Substitutions in a helical minibinder against an acyl carrier protein

The target was an acyl carrier protein from an unclassified Micromonospora: MRMTITEEVQQQIAAVCEVGLEEIDLAARLSDLPHMDSLRFVELVAWARDRWQIDLRWNTLLDVQTGHAFVDLIEAARGRDLPEQRPHPSPDLRPGL

The starting binder, of 63 residues, was: MEPYEKLYLLAQSLLANIKKLTKELEDTGQMTGANRARVRKRYAIHAEIWNEHLEVKAAALAQ

Here is the predicted structure of the unmutated complex.
Amino acid sequence: MRMTITEEVQQQIAAVCEVGLEEIDLAARLSDLPHMDSLRFVELVAWARDRWQIDLRWNTLLDVQTGHAFVDLIEAARGRDLPEQRPHPSPDLRPGL
Amino acid sequence: MEPYEKLYLLAQSLLANIKKLTKELEDTGQMTGANRARVRKRYAIHAEIWNEHLEVKAAALAQ
């Protein structure tokens, strides 16, 4: 059975924080999760970038407060960065300056 | 707080945590090739955040 992005993120947060899945509440602040620190946070982001082949800029990640917000950011990035389903780029009319 | 100031603080916190991890791995004899590669990858992420900090700061100061 295929897991949702939410389920995968919850499992990965549990793995990064080294706690059981049942201890992870995606509505809670990430900073309040057991053992969470900047190192574990950037590991989570690096994992997500690789898992879904998306570009998550650190500037956009500054406002992520919860696991749900992180999932929302991943889903938004996937909508922009789906190269296999990329629409025909007829409106790409920006000159190079 | 400005976004570039938040990026600075994230970069500083990450650097401190990478150094703590590195020292722990060395002190416990766990600096394997795999763990050395992981440490190297974390330093690369720190450099990425630092470069974004510089970029966002330059844009903010140009206003």

The site comprised a nonpolar surface of target L39, V42, W58 and L62, bordered by polar and charged residues including D37, S38, E43, R49, R57, N59 and D63. The binder presented two helices to it. All structures were computed, as was every verdict on whether binding rose, fell or held. Each design was compared with its parent, the best sequence at that point.

1. I49V shortened a residue of the binder's second helix that rested against target W58. In essence, the substitution moved predicted binding nowhere, and the parent was kept. Valine still reached the indole ring, so the extra methyl group appeared dispensable.

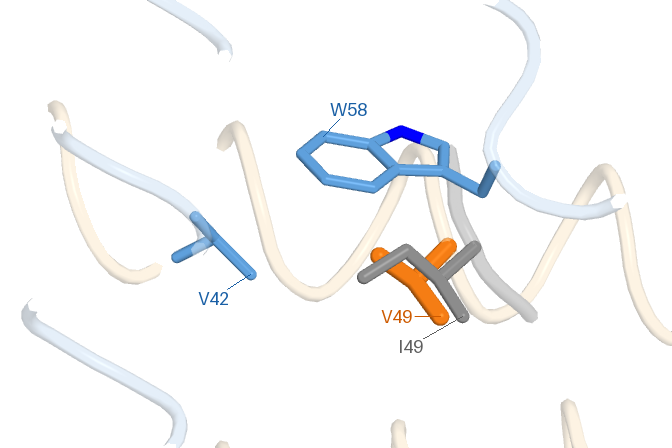
I49V beside target V42 and W58, with the old side chain gray, the new one orange and target residues blue. Only one of the repeated predictions is pictured each time, with dashes for its possible hydrogen bonds; only those that persist from model to model count as bonds in the text.

2. V56Q replaced a second-helix valine that lay against target N59. The substitution amounted to a downgrade in predicted binding and was discarded. Glutamine only grazed N59, although binder L14 gained contact with target S38. A compact side chain probably fitted here better than a flexible, polar one.

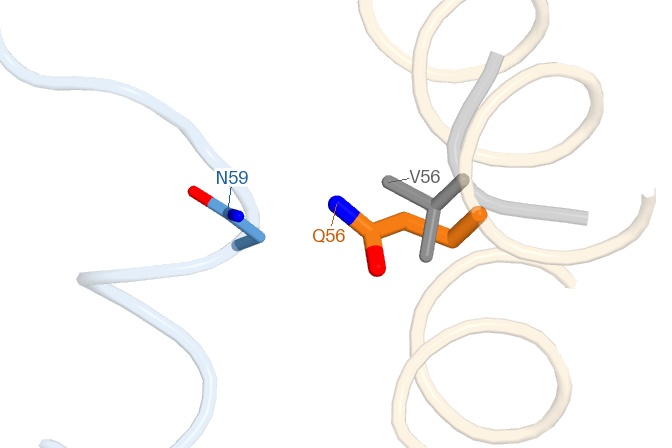
V56Q beside target N59.

3. E55M removed a second-helix glutamate that formed a salt bridge with target R57. By the model's reckoning, the variant was as good a binder as the parent, which stayed. Methionine made no lasting target contact, suggesting that the bridge had contributed little.

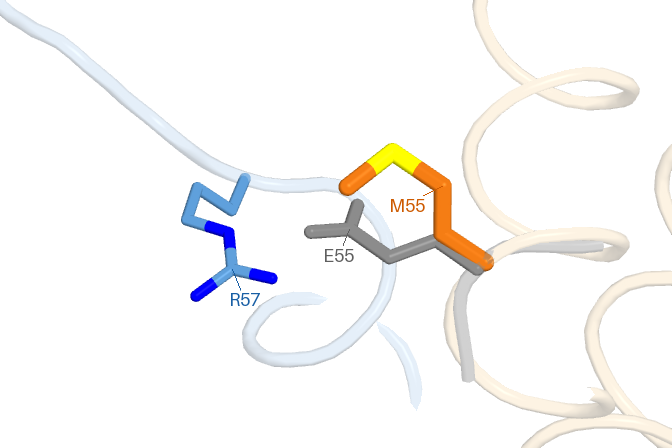
E55M beside target R57.

4. L14K altered a first-helix leucine that nestled against target L39 and V42 and hydrogen-bonded through its backbone to target S38. When assessed, the design fell far short of the parent in predicted binding and was dropped. Lysine still touched L39 and V42, but its backbone bond to S38 vanished, as did the S13 backbone and N17 bonds to that serine and the bridge from binder K6 to target D63. A charge on this nonpolar patch probably unsettled the helix's seating.

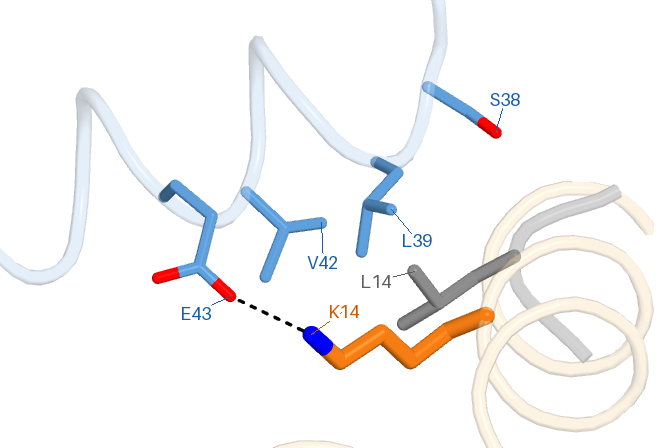
L14K among target S38, L39, V42 and E43.

5. E52K reversed the charge of a second-helix glutamate that lay against target R57 and W58, paired with R57, and hydrogen-bonded to the backbone of target W58 and N59. The substitution pushed predicted binding downward and was not kept. Lysine merely brushed W58 and N59, and the bridges from binder K6 and E55 disappeared, though binder L10 reached W58. An amine can neither pair with arginine nor accept bonds from backbone NH groups, which likely explained the decline.

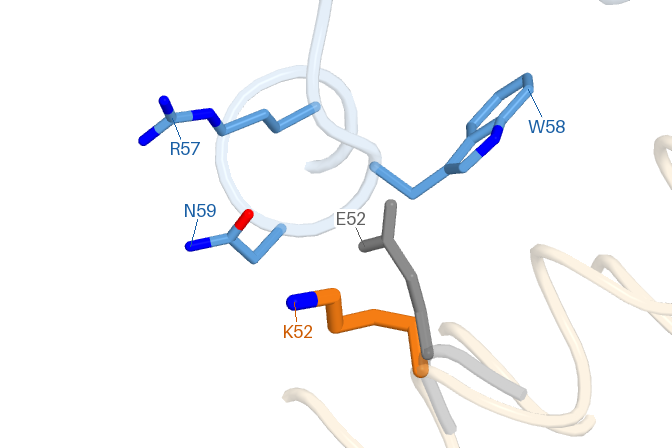
E52K among target R57, W58 and N59.

6. E48Q neutralized a second-helix glutamate that bridged to target R49 and both touched and hydrogen-bonded to target W58. This was a large downgrade in predicted binding, and the parent stood. Glutamine kept only a hydrogen bond to R49. The amide may have sat poorly between the two target residues, although this design alone could not show that the charge was needed.

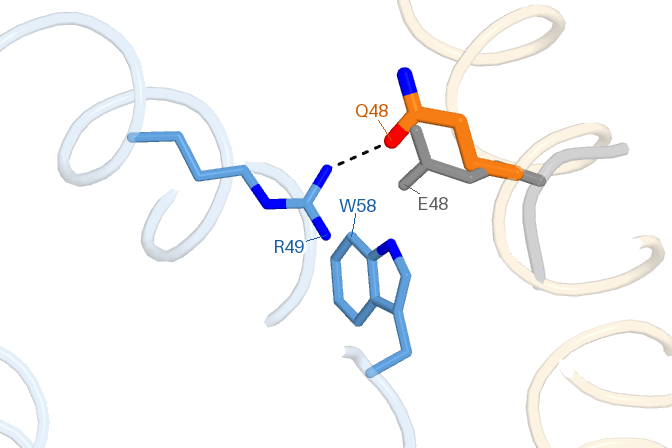
E48Q beside target R49 and W58.

7. P3R replaced a proline at the start of the first helix that only skimmed target N59 and L62. The model rated the variant a stronger binder, and it became the parent. Arginine lay along both residues, hydrogen-bonded to the side chain and backbone of N59, and took over the bridge to target D63 from binder K6. Its reach may have helped, though the bridge was exchanged rather than added.

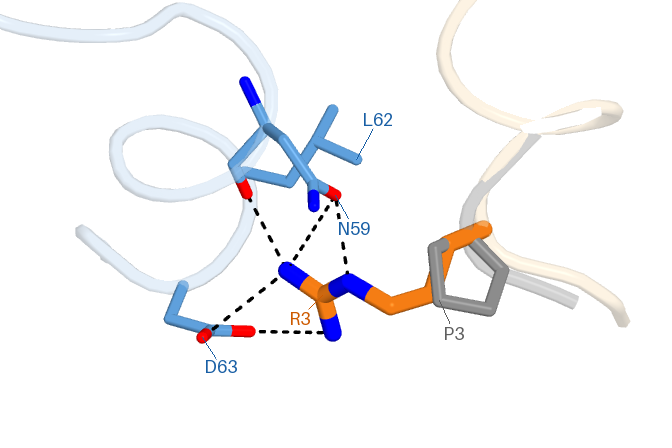
P3R among target N59, L62 and D63.

8. I49V was tested again, now with R3 present, at the isoleucine adjoining target W58. The design was predicted to perform like the parent and was set aside. Valine again preserved the ring contact, consistent with some latitude in size.

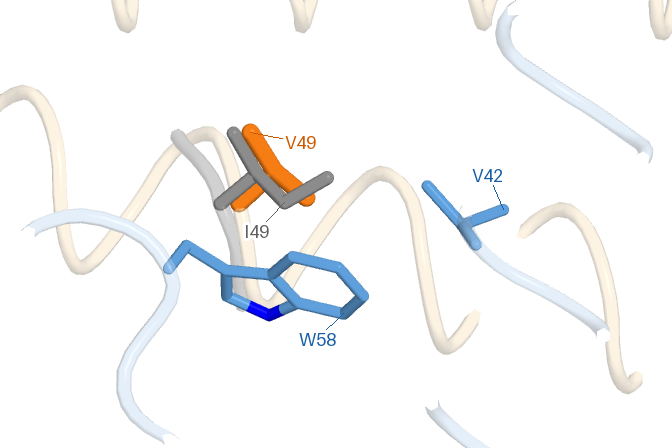
I49V beside target V42 and W58.

9. R42G removed a second-helix side chain that touched target L39 and E43 and formed a salt bridge with the latter. The substitution pushed predicted binding upward, making P3R+R42G the parent. Glycine scarcely met L39, but binder N17 now contacted target D37, and binder R38 settled against target E43 despite approaching the like-charged target R40. Removing the bulky arginine may have let its neighbours fit better, with R38 taking over at E43.

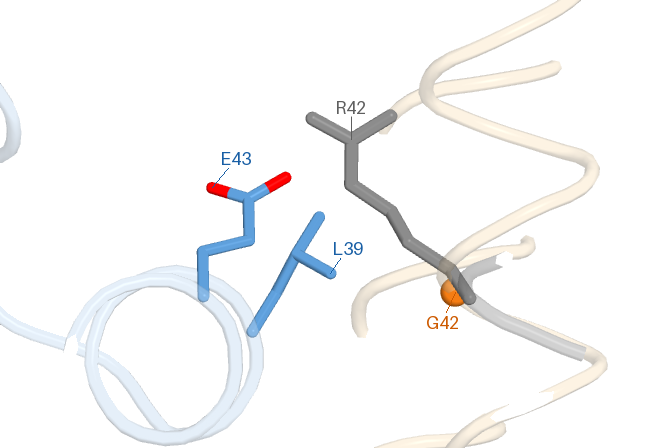
R42G beside target L39 and E43.

10. L14W enlarged the leucine that sat on target L39 and V42 and bonded through its backbone to target S38. It proved a downgrade in predicted binding and was rejected. Tryptophan extended to target E43, and new contacts included a bridge from binder K41 to target D50, but binder S13 and residue 14 lost their bonds to S38. As with lysine, a longer side chain seemed to displace the helix from that serine.

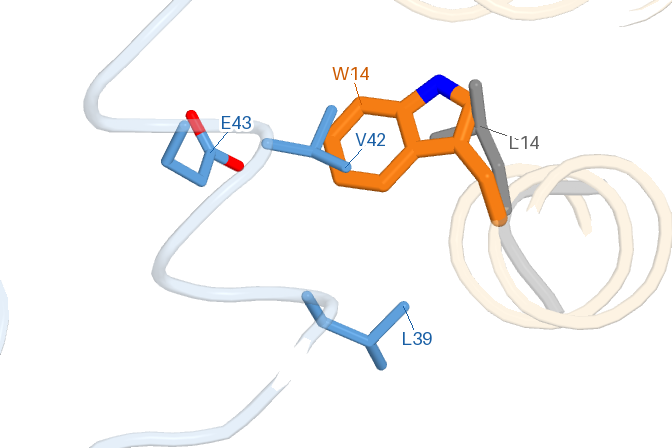
L14W among target L39, V42 and E43, with the old binder laid onto the new pose.

11. N17D put a charge on a first-helix residue that touched target D37 and hydrogen-bonded to target S38. The model judged the variant equal to the parent, which was retained. Aspartate bonded to the S38 backbone while lying close to the like-charged D37, and binder S13 and L14 lost their backbone bonds to S38. The new bond may have offset these costs.

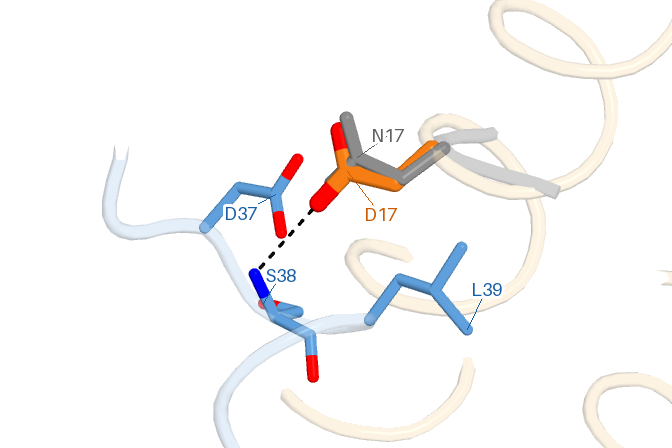
N17D among target D37, S38 and L39.

12. S13V changed a first-helix serine that bonded to target S38 through both side chain and backbone. Its computed performance matched the parent's, and it was not adopted. Valine kept the backbone bond and binder L14 leaned on S38, while binder N17 and L21 lost contact with target D37 and L39, respectively. The hydroxyl appeared unnecessary.

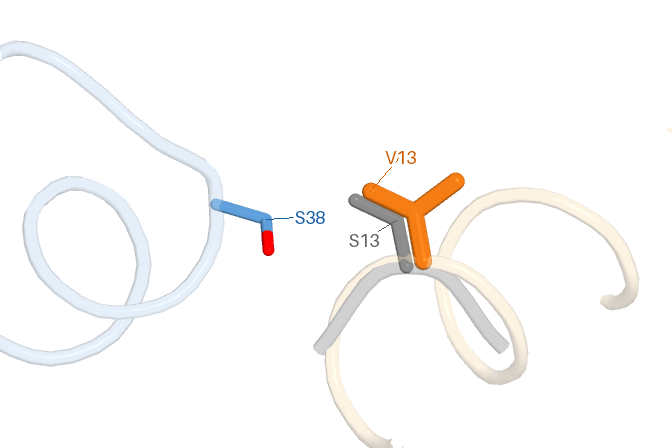
S13V beside target S38.

13. N17Q lengthened the asparagine that touched target D37 and bonded to target S38. Predicted binding was essentially unmoved, so asparagine stayed. Glutamine kept the D37 contact without the hydrogen bond, implying that this bond mattered little.

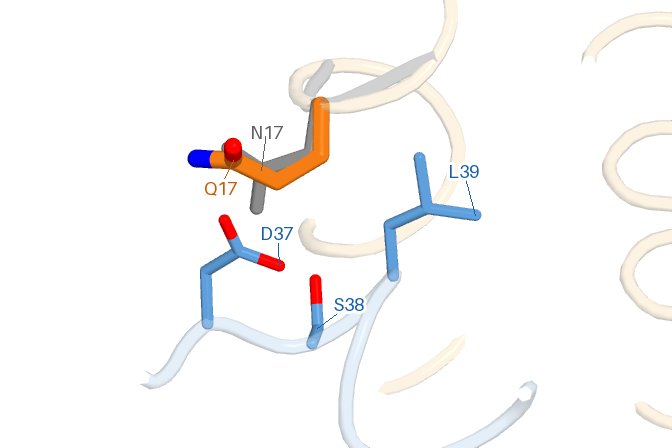
N17Q among target D37, S38 and L39.

14. L21I shifted the branch point of a first-helix residue resting on target L39. The substitution was neutral for predicted binding and was not carried forward. Isoleucine hardly reached L39, suggesting that the contact was peripheral.

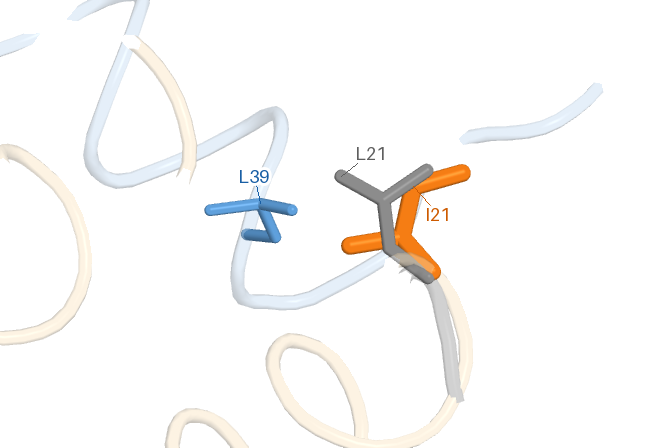
L21I beside target L39.

15. E48A truncated the glutamate that paired with target R49 and engaged the target W58 ring. In the model, the variant bound about as well as the parent, which remained. Alanine only grazed W58, so the glutamate's interactions were apparently dispensable in this parent. The contacts did not explain why glutamine had fared so much worse, though it had been tested before P3R+R42G.

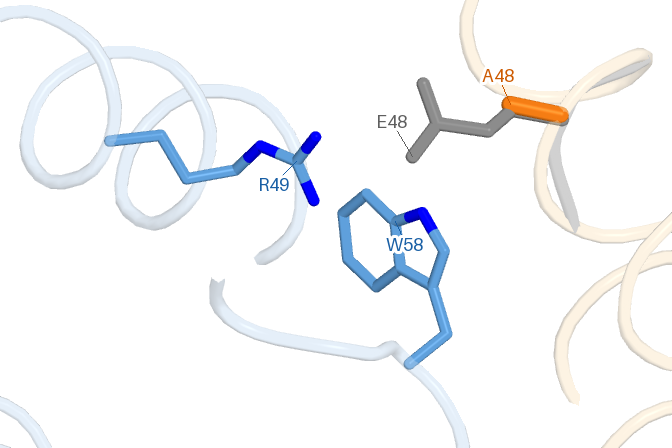
E48A beside target R49 and W58.

16. E55W placed an aromatic ring where glutamate had bridged to target R57. The design was computed to perform like the parent and was not kept. Tryptophan, like methionine, found no stable partner, again suggesting a marginal position.

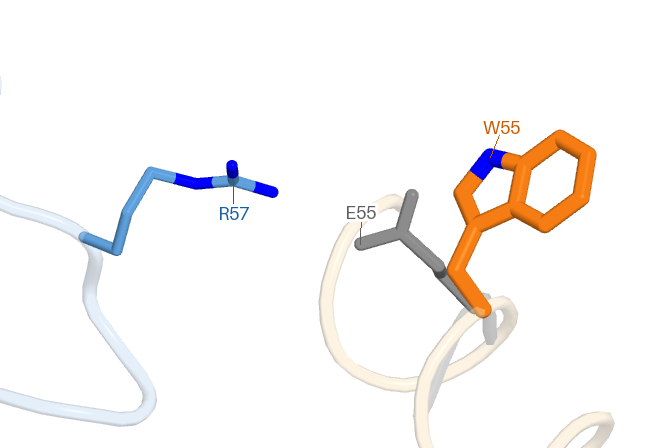
E55W beside target R57.

17. L7A trimmed a first-helix leucine that fitted against target W58, N59 and L62. The substitution drove predicted binding down and was discarded. Alanine reached only L62, and binder R3 lost a hydrogen bond to N59, although binder K6 regained its bridge to target D63. The loss of nonpolar bulk against W58 was the likely cause.

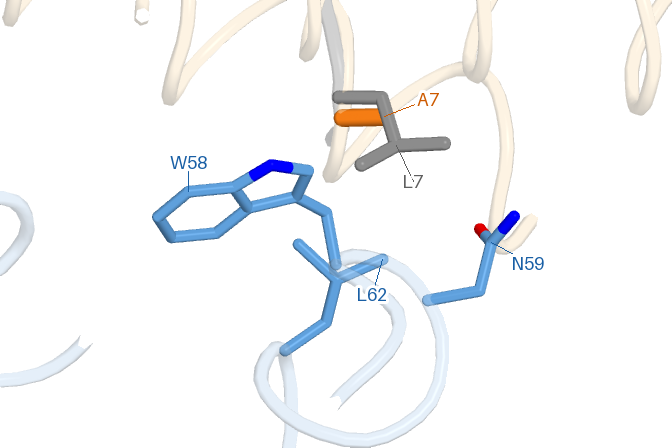
L7A among target W58, N59 and L62.

18. R3P restored proline in place of the arginine that bonded to target N59, touched target L62 and bridged to target D63. The reversion was neutral for predicted binding, and arginine was retained. Proline had little contact with N59 or L62, and binder L7 drew away from N59, but binder K6 resumed the D63 bridge. Arginine's earlier advantage was thus not evident with G42 present, perhaps in part because K6 could stand in.

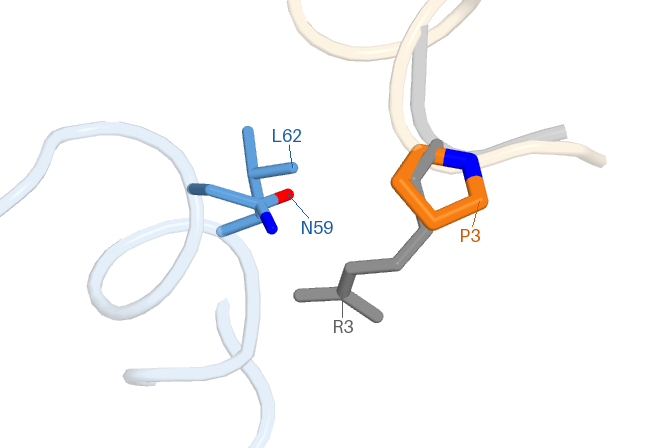
R3P beside target N59 and L62, with the old binder laid onto the new pose.

19. I49L exchanged the isoleucine against target W58 for its isomer. The model considered the variant as good a binder as the parent, which was unchanged. Leucine maintained the contact, as valine had, suggesting that the ring accepted several aliphatic shapes.

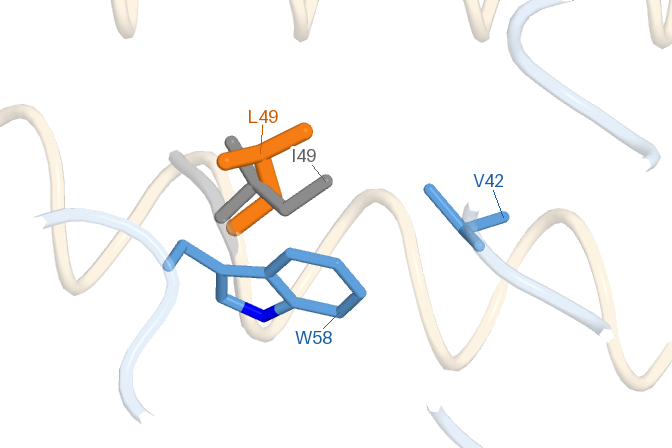
I49L beside target V42 and W58.

The best design overall was P3R+R42G, predicted to bind far better than the starting binder, with a confidently modelled interface: MERYEKLYLLAQSLLANIKKLTKELEDTGQMTGANRARVRKGYAIHAEIWNEHLEVKAAALAQ

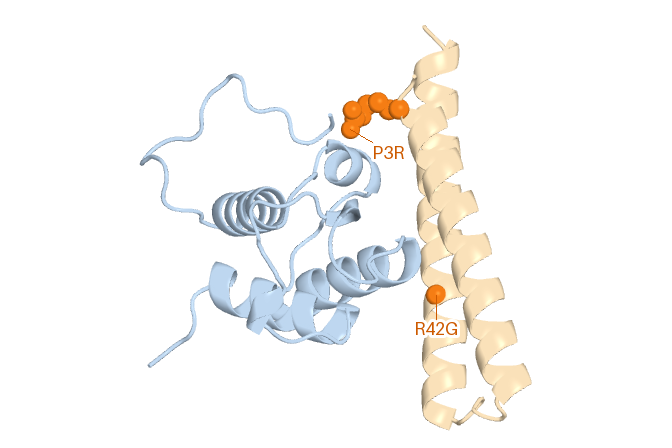
The final complex, with the target pale blue, the binder pale orange and the side chains that differ from the start as orange spheres.

For this target, the predictions favored an interface carried by binder L7 against target W58 and L62, binder L14 against target L39 and V42, and binder E52 at target R57 and the adjoining backbone. Positions 7 and 14 suited a leucine-sized nonpolar side chain, 52 an acid, and 56 the compact valine. Binder I45, which touched target V42 and W58, was not varied, while position 49 accepted any of three branched aliphatic residues. Glycine was preferred to arginine at 42, with binder R38 bridging to target E43 in the final model. Arginine at 3 helped in one background only, and positions 13, 17, 21 and 55 tolerated the substitutions tried. The predictions argued against charge or extra bulk at 14, truncation at 7, a positive charge at 52, and glutamine at 56 or 48, although alanine was tolerated at 48.